Scientist: How does a small binder grip a site that mixes aromatic rings, charged side chains and glycine-containing loops? The target is a pyridoxamine 5'-phosphate oxidase N-terminal domain-containing protein from the Terrabacteria group.

Its sequence is: MHLPPELLALLRRPSVCFLATSMPDGSPQLTQTWVDTDGTHVLINSVRSHVKTRNIGRDPRVAVAVSDPDHPARYFQVRGRVVETTTEGAVEHIEQLAQKYLGRPYPWYGGRDEERVLFVIEPQSISGTG

The starting minibinder, of 70 residues, is: SKIDPKLAKKLFKQLLKAVKKKAPIKVIVKLVRKLVKVGSKKALRKVLAVLQKNFPGDVEFIDYVQNKIQ

Computed backbone of the complex, before any changes:
């Protein structure tokens, strides 16, 4: 599935993003994340040991909400699947996200030994009007 | 890591002072990491409130502390 141009534009901005994952009992967990794109996928960065990462390892089905920070009621809903969880390029990616959202290097809140992971999300259903 | 309420209270006072003085982010992060090691969930909710007020756009900082409360 292709990302619509207006969603691509939001993913390249420091837009507000929420990620939904499934807890072991099937109930949803919702967290706010930074987000970007490679033009084809939704990209989210996290930590190997975090709850959302364990949830994705168990059930790769996710939902993402991406809203315009200037017009918060204008947003896209993306249902999709994490097709890859990788450490490859994950440190470079969190530094890119920190530059986009903070305008400075990533501060390493959990320490430099924290294992960053990159979620590569394939969109399966997209709705919203941007 | 072991809950130490006396140390957590001391570190929390240091955190509030550092935020008020606009200390470098590295100093604030170091204090928060120490608090994560010794603070109860109740103490960490107080830390979270400070971060949400003073660093509202830094969702990764907030997420770090939230994951320790869960």

Colleague: All structures and binding effects here are a model's estimates, plausible but unmeasured. Each variant is built from the best design so far, the reference, and compared with it.

Scientist: How does swapping the binder's glutamate 60 to proline fare?

Colleague: About equally, by prediction, so the reference stays. Both side chains, in helix 4, rest against target Trp34, Tyr106 and Tyr109. Proline gives up a salt bridge to target Arg116, while binder Arg33 trades packing against target Tyr109 for a hydrogen bond to the neighbouring Trp108 backbone.

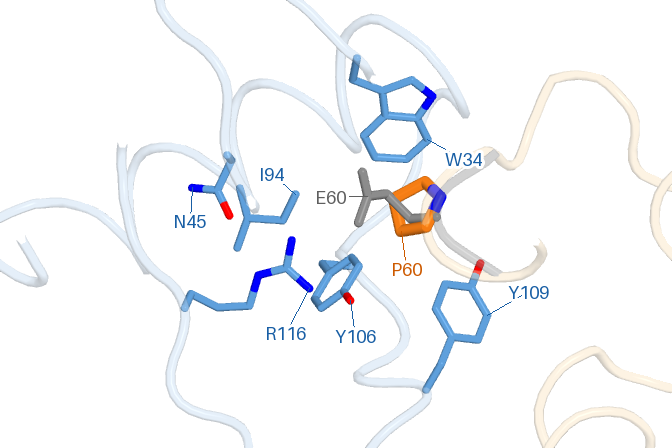
Glutamate 60 to proline, old side chain gray and new orange, with target Trp34, Tyr106, Tyr109 and Arg116 in blue. Only one of the repeated predictions is pictured each time, with dashes for its possible hydrogen bonds; some don't hold up in repeat predictions, and the text doesn't count them.

Scientist: Is arginine 33 to valine predicted to make a better binder?

Colleague: No, a poorer one. Arginine reaches from helix 2 to target Tyr109 and Gly110. Valine only grazes Tyr109 and is probably too short to cover that loop.

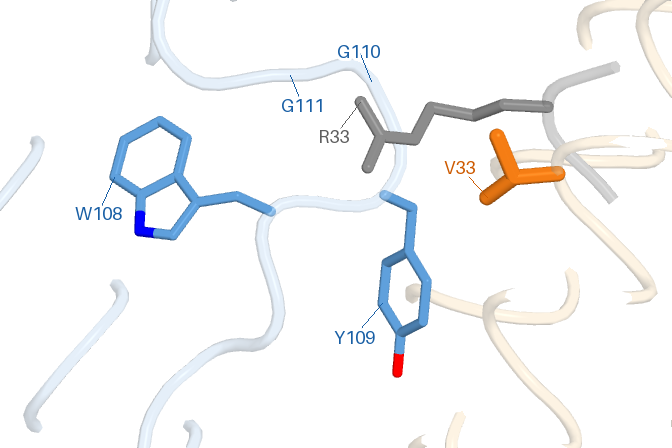
Arginine 33 to valine, beside target Tyr109 and Gly110.

Scientist: Would glutamine 70 to serine be expected to bind less well?

Colleague: No, about as well. The binder's last residue only brushes target Gln29 and Val51, and serine still brushes Val51, so there seems little to lose.

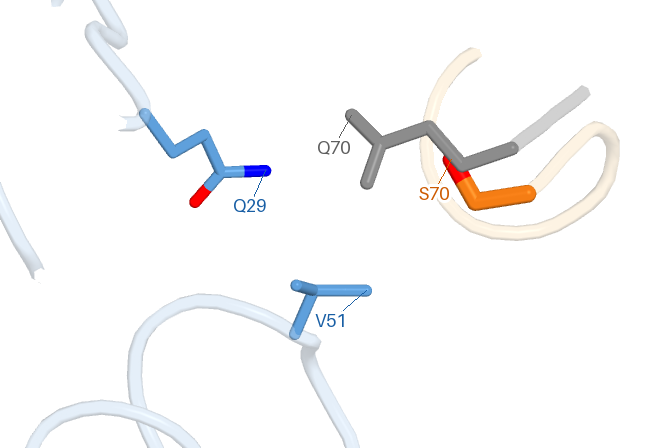
Glutamine 70 to serine, with target Gln29 and Val51.

Scientist: Would dropping glycine 57 to lysine mean missing a better binder?

Colleague: Yes, predicted binding improves, and this becomes the reference. Glycine in this loop skims target Trp34, and lysine also skims Tyr101 and Leu102, while binder Asp58 loses its packing against that leucine. Such light contacts don't explain the gain.

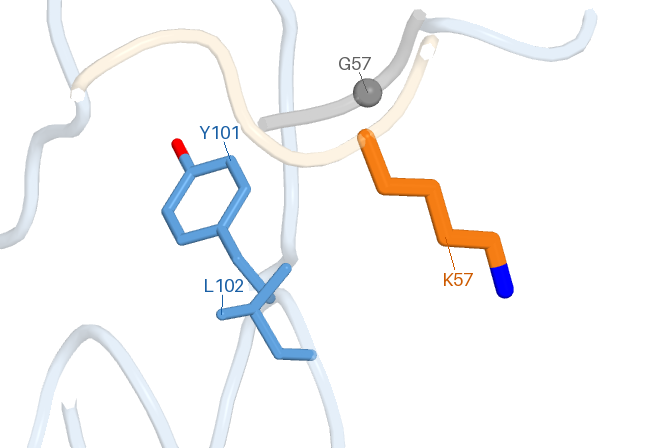
Glycine 57 to lysine, near target Tyr101 and Leu102.

Scientist: How does lysine 57 to glutamine compare?

Colleague: It fares worse in the model, so lysine stays. Glutamine keeps faint contact with target Trp34 and Tyr101 but misses Leu102. Lysine's reach or positive charge may matter.

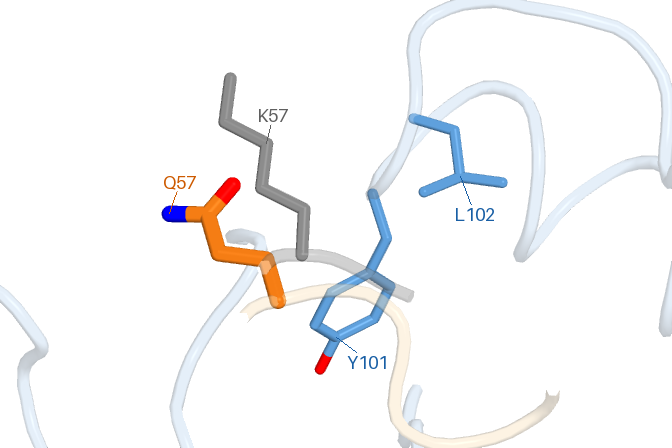
Lysine 57 to glutamine, near target Tyr101 and Leu102.

Scientist: Does asparagine 67 to aspartate give a better binder?

Colleague: Yes, by prediction, and it carries forward. Both side chains, in helix 4, lie against target His50 and hydrogen-bond to the Val51 backbone, though binder Asp63 loses its hydrogen bond to that histidine. A charged carboxylate may accept the backbone's hydrogen bond more strongly than a neutral amide does.

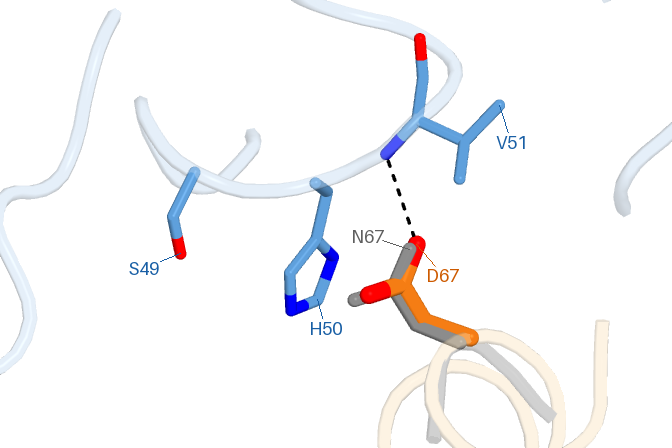
Asparagine 67 to aspartate, with target Ser49, His50 and Val51.

Scientist: Would aspartate 58 to methionine, with tyrosine 64 to leucine, bind less well?

Colleague: Yes, far less well in the prediction. The reference's loop residue Asp58 forms a salt bridge with target Arg104 and a hydrogen bond to Tyr109, and methionine makes neither. In helix 4, leucine keeps tyrosine's contacts with target Tyr109 and Gly110. The lost polar bonds are a plausible cause, but neither swap is isolated.

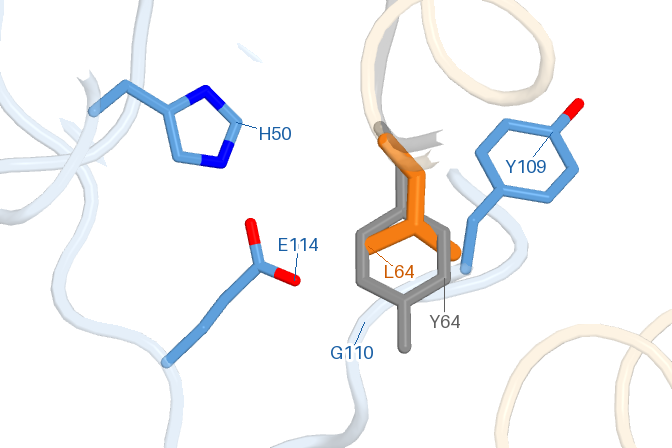
Tyrosine 64 to leucine, beside target Tyr109 and Gly110.

Scientist: If I skip phenylalanine 61 to alanine with aspartate 67 to tyrosine, do I miss an improvement?

Colleague: No, computed binding falls steeply. Alanine, in helix 4, still meets target Tyr109, but offers less surface than phenylalanine. The new tyrosine stays against target His50 and hydrogen-bonds to the backbone of Ser49 instead of Val51. Binder Gln70 also loses contacts. Either swap could be responsible.

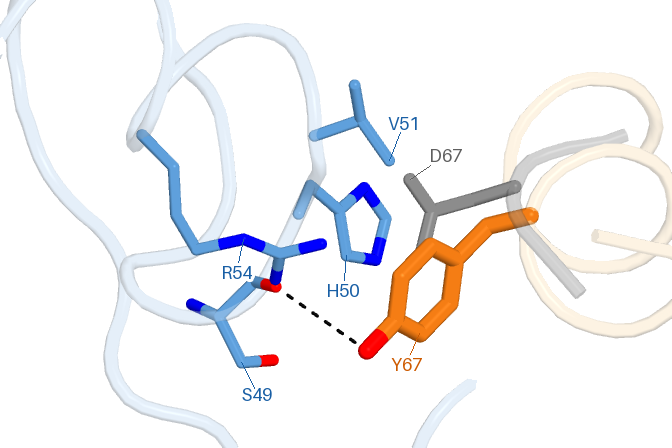
Aspartate 67 to tyrosine, with target Ser49, His50 and Val51.

Scientist: How does aspartate 58 to glutamate fare?

Colleague: Worse, the model suggests. Glutamate keeps the bonds to target Arg104 and Tyr109, but its packing moves from Tyr109 to Leu102, and binder Glu60 loses its salt bridge. With charge unchanged, the extra length probably disturbs the fit.

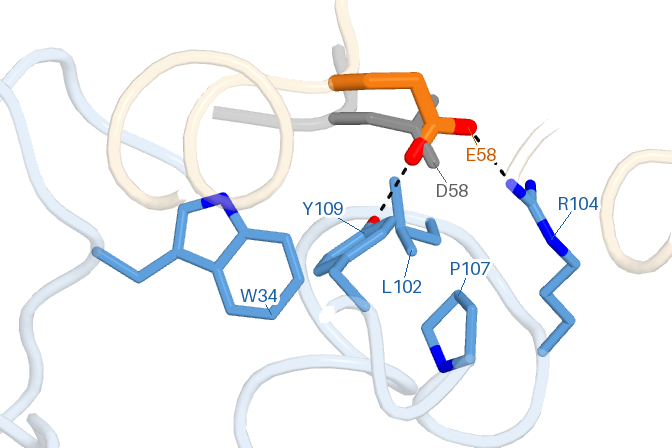
Aspartate 58 to glutamate, among target Leu102, Arg104 and Tyr109.

Scientist: Is the variant with leucine 48 to valine and glutamate 60 to proline a better binder?

Colleague: Yes, it is predicted to be, and becomes the reference. Position 48, in helix 3, has no lasting target contact with either side chain. Proline loses the bridge to target Arg116, keeps Trp34 and Tyr109, and adds Tyr106. Since proline alone is neutral in the starting design, valine may help indirectly, or proline may suit the updated binder better.

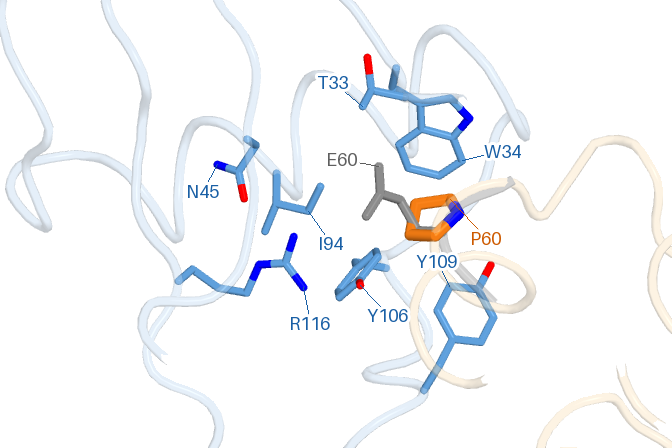
Glutamate 60 to proline, with target Trp34, Tyr106, Tyr109 and Arg116.

Scientist: Would proline 60 to tryptophan weaken predicted binding?

Colleague: Yes, greatly. Tryptophan keeps proline's aromatic partners and adds target Thr33, Asn45 and Ser46. More contact need not mean a better fit: the large ring may crowd a space that accommodates glutamate or proline.

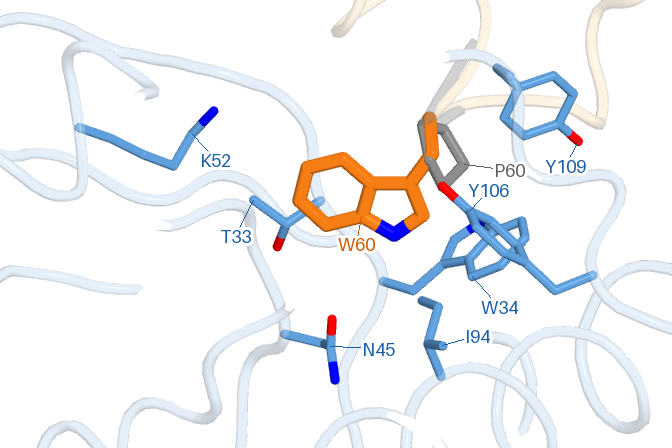
Proline 60 to tryptophan, among target Thr33, Trp34, Asn45, Tyr106 and Tyr109.

Scientist: Would leaving out tyrosine 64 to threonine cost me a better binder?

Colleague: No, expected binding is about the same. Tyrosine lies against target Tyr109 and Gly110, whereas threonine just grazes His50 and Gly110. The ring appears dispensable, though the reference keeps it.

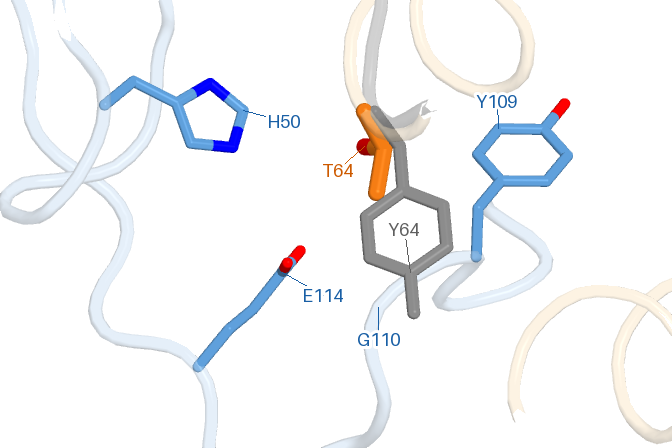
Tyrosine 64 to threonine, near target His50, Tyr109 and Gly110.

Scientist: How does lysine 2 to asparagine compare?

Colleague: It comes out about level in the model. Neither side chain, in the binder's opening loop, makes sustained contact with the target.

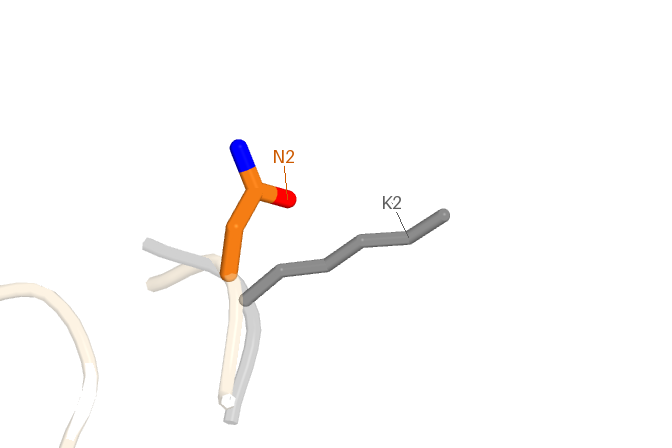
Lysine 2 to asparagine, with no target residue close enough to draw.

Scientist: Does phenylalanine 61 to tyrosine, plus aspartate 67 to tyrosine, improve binding?

Colleague: No, predicted binding is far poorer. Either ring at 61 meets target Tyr109, while tyrosine at 67 again exchanges the hydrogen bond to target Val51 for one to Ser49. That recurring exchange is suspect, but the added hydroxyl at 61 could also hurt.

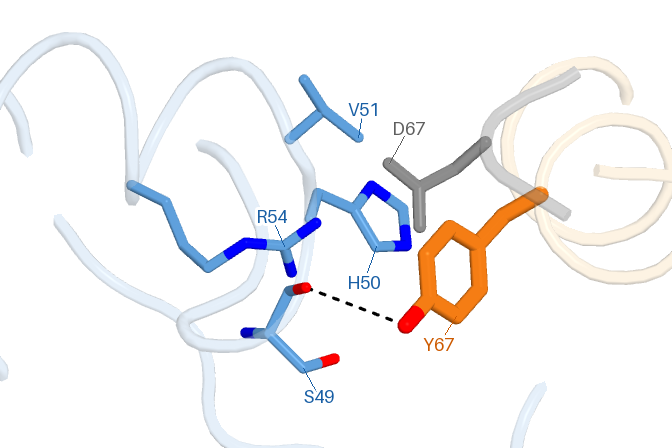
Aspartate 67 to tyrosine, beside target Ser49, His50 and Val51.

Scientist: Would lysine 57 to threonine with aspartate 63 to proline bind less well?

Colleague: Yes, much less well, as modelled. In the current reference, Lys57 has a backbone hydrogen bond with target Trp34, and binder Asp63 forms a salt bridge with target Lys52. Both give way to glancing contacts. Proline, lacking a backbone amide hydrogen, may also disrupt helix 4, but these effects can't be separated.

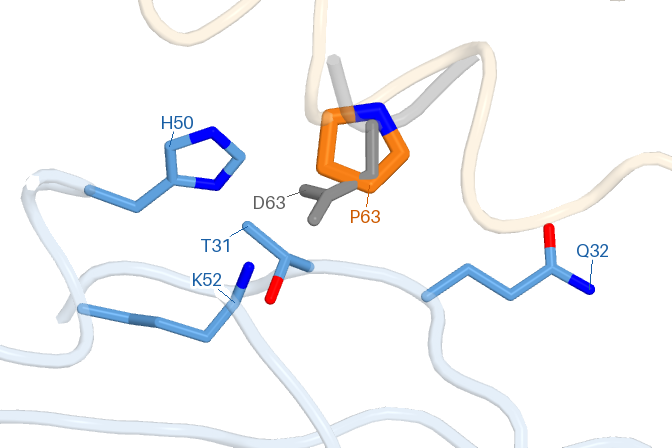
Aspartate 63 to proline, near target Gln32, His50 and Lys52.

Scientist: If I set aside phenylalanine 61 to tryptophan, am I missing a gain?

Colleague: No, computed binding is on par. Both rings contact target Tyr109, so there seems to be room for a larger one. Binder Arg33 switches from packing against that tyrosine to hydrogen-bonding with its backbone.

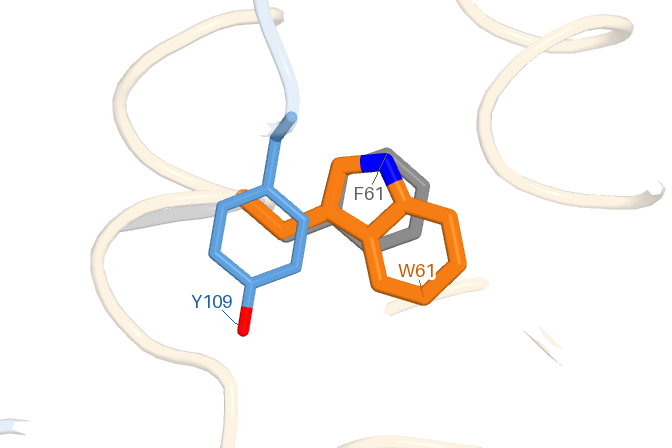
Phenylalanine 61 to tryptophan, beside target Tyr109.

Scientist: How does phenylalanine 61 to tyrosine fare alongside tyrosine 64 to phenylalanine?

Colleague: Far worse, by prediction. Binder position 61 still meets target Tyr109, while position 64 loses it and keeps Gly110. Threonine at 64 loses that contact harmlessly, so the contacts don't explain the drop. The hydroxyl at 61 may be unwelcome, though it never appears alone.

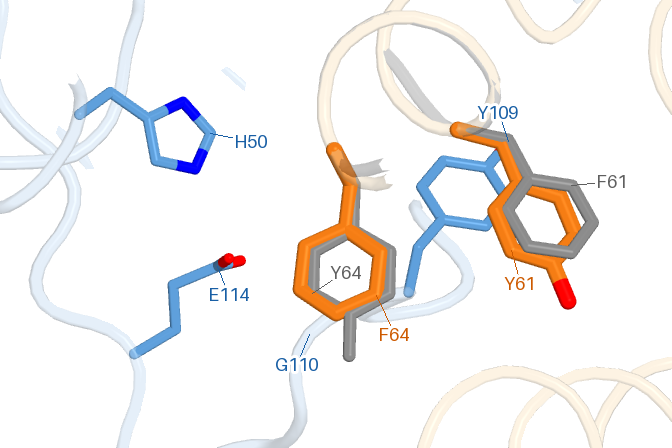
Tyrosine 64 to phenylalanine and phenylalanine 61 to tyrosine, with target Tyr109 and Gly110.

Scientist: Which design is best overall?

Colleague: The one carrying leucine 48 to valine, glycine 57 to lysine, glutamate 60 to proline and asparagine 67 to aspartate. It is predicted to bind far better than the start, with a confidently modelled interface.

Its sequence is: SKIDPKLAKKLFKQLLKAVKKKAPIKVIVKLVRKLVKVGSKKALRKVVAVLQKNFPKDVPFIDYVQDKIQ

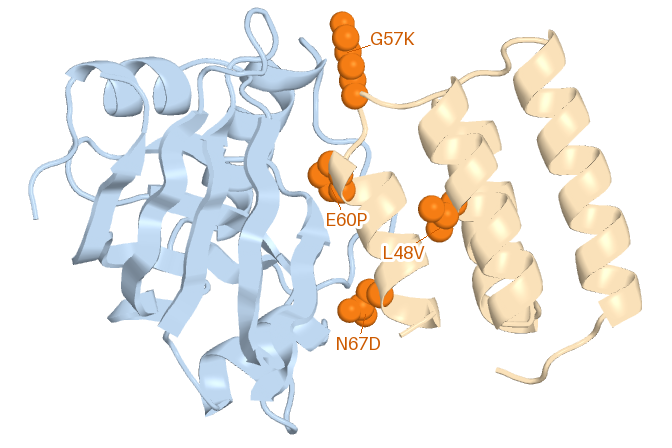
The whole final complex, target pale blue and binder pale orange, with side chains that differ from the start as orange spheres.

Scientist: So what does this target want from a binder?

Colleague: The predictions favor surrounding target Tyr109, here with binder Val29, Arg33, Asp58, Pro60, Phe61 and Tyr64, while binder Val59 and Pro60 cover target Trp34. On the binder, position 33 prefers long arginine to valine, 60 suits compact proline, 61 accepts phenylalanine or tryptophan, and 64 can do without its ring.

Around that packing, they favor lysine at 57 and well-placed aspartates: 58 for target Arg104 and Tyr109, 67 for the target's Val51 backbone, and probably 63 for target Lys52. They argue against lengthening the acid at 58 or putting tryptophan at 60. Methionine at 58, proline at 63 and tyrosine at 61 or 67 also look best avoided, though that evidence comes only from paired swaps.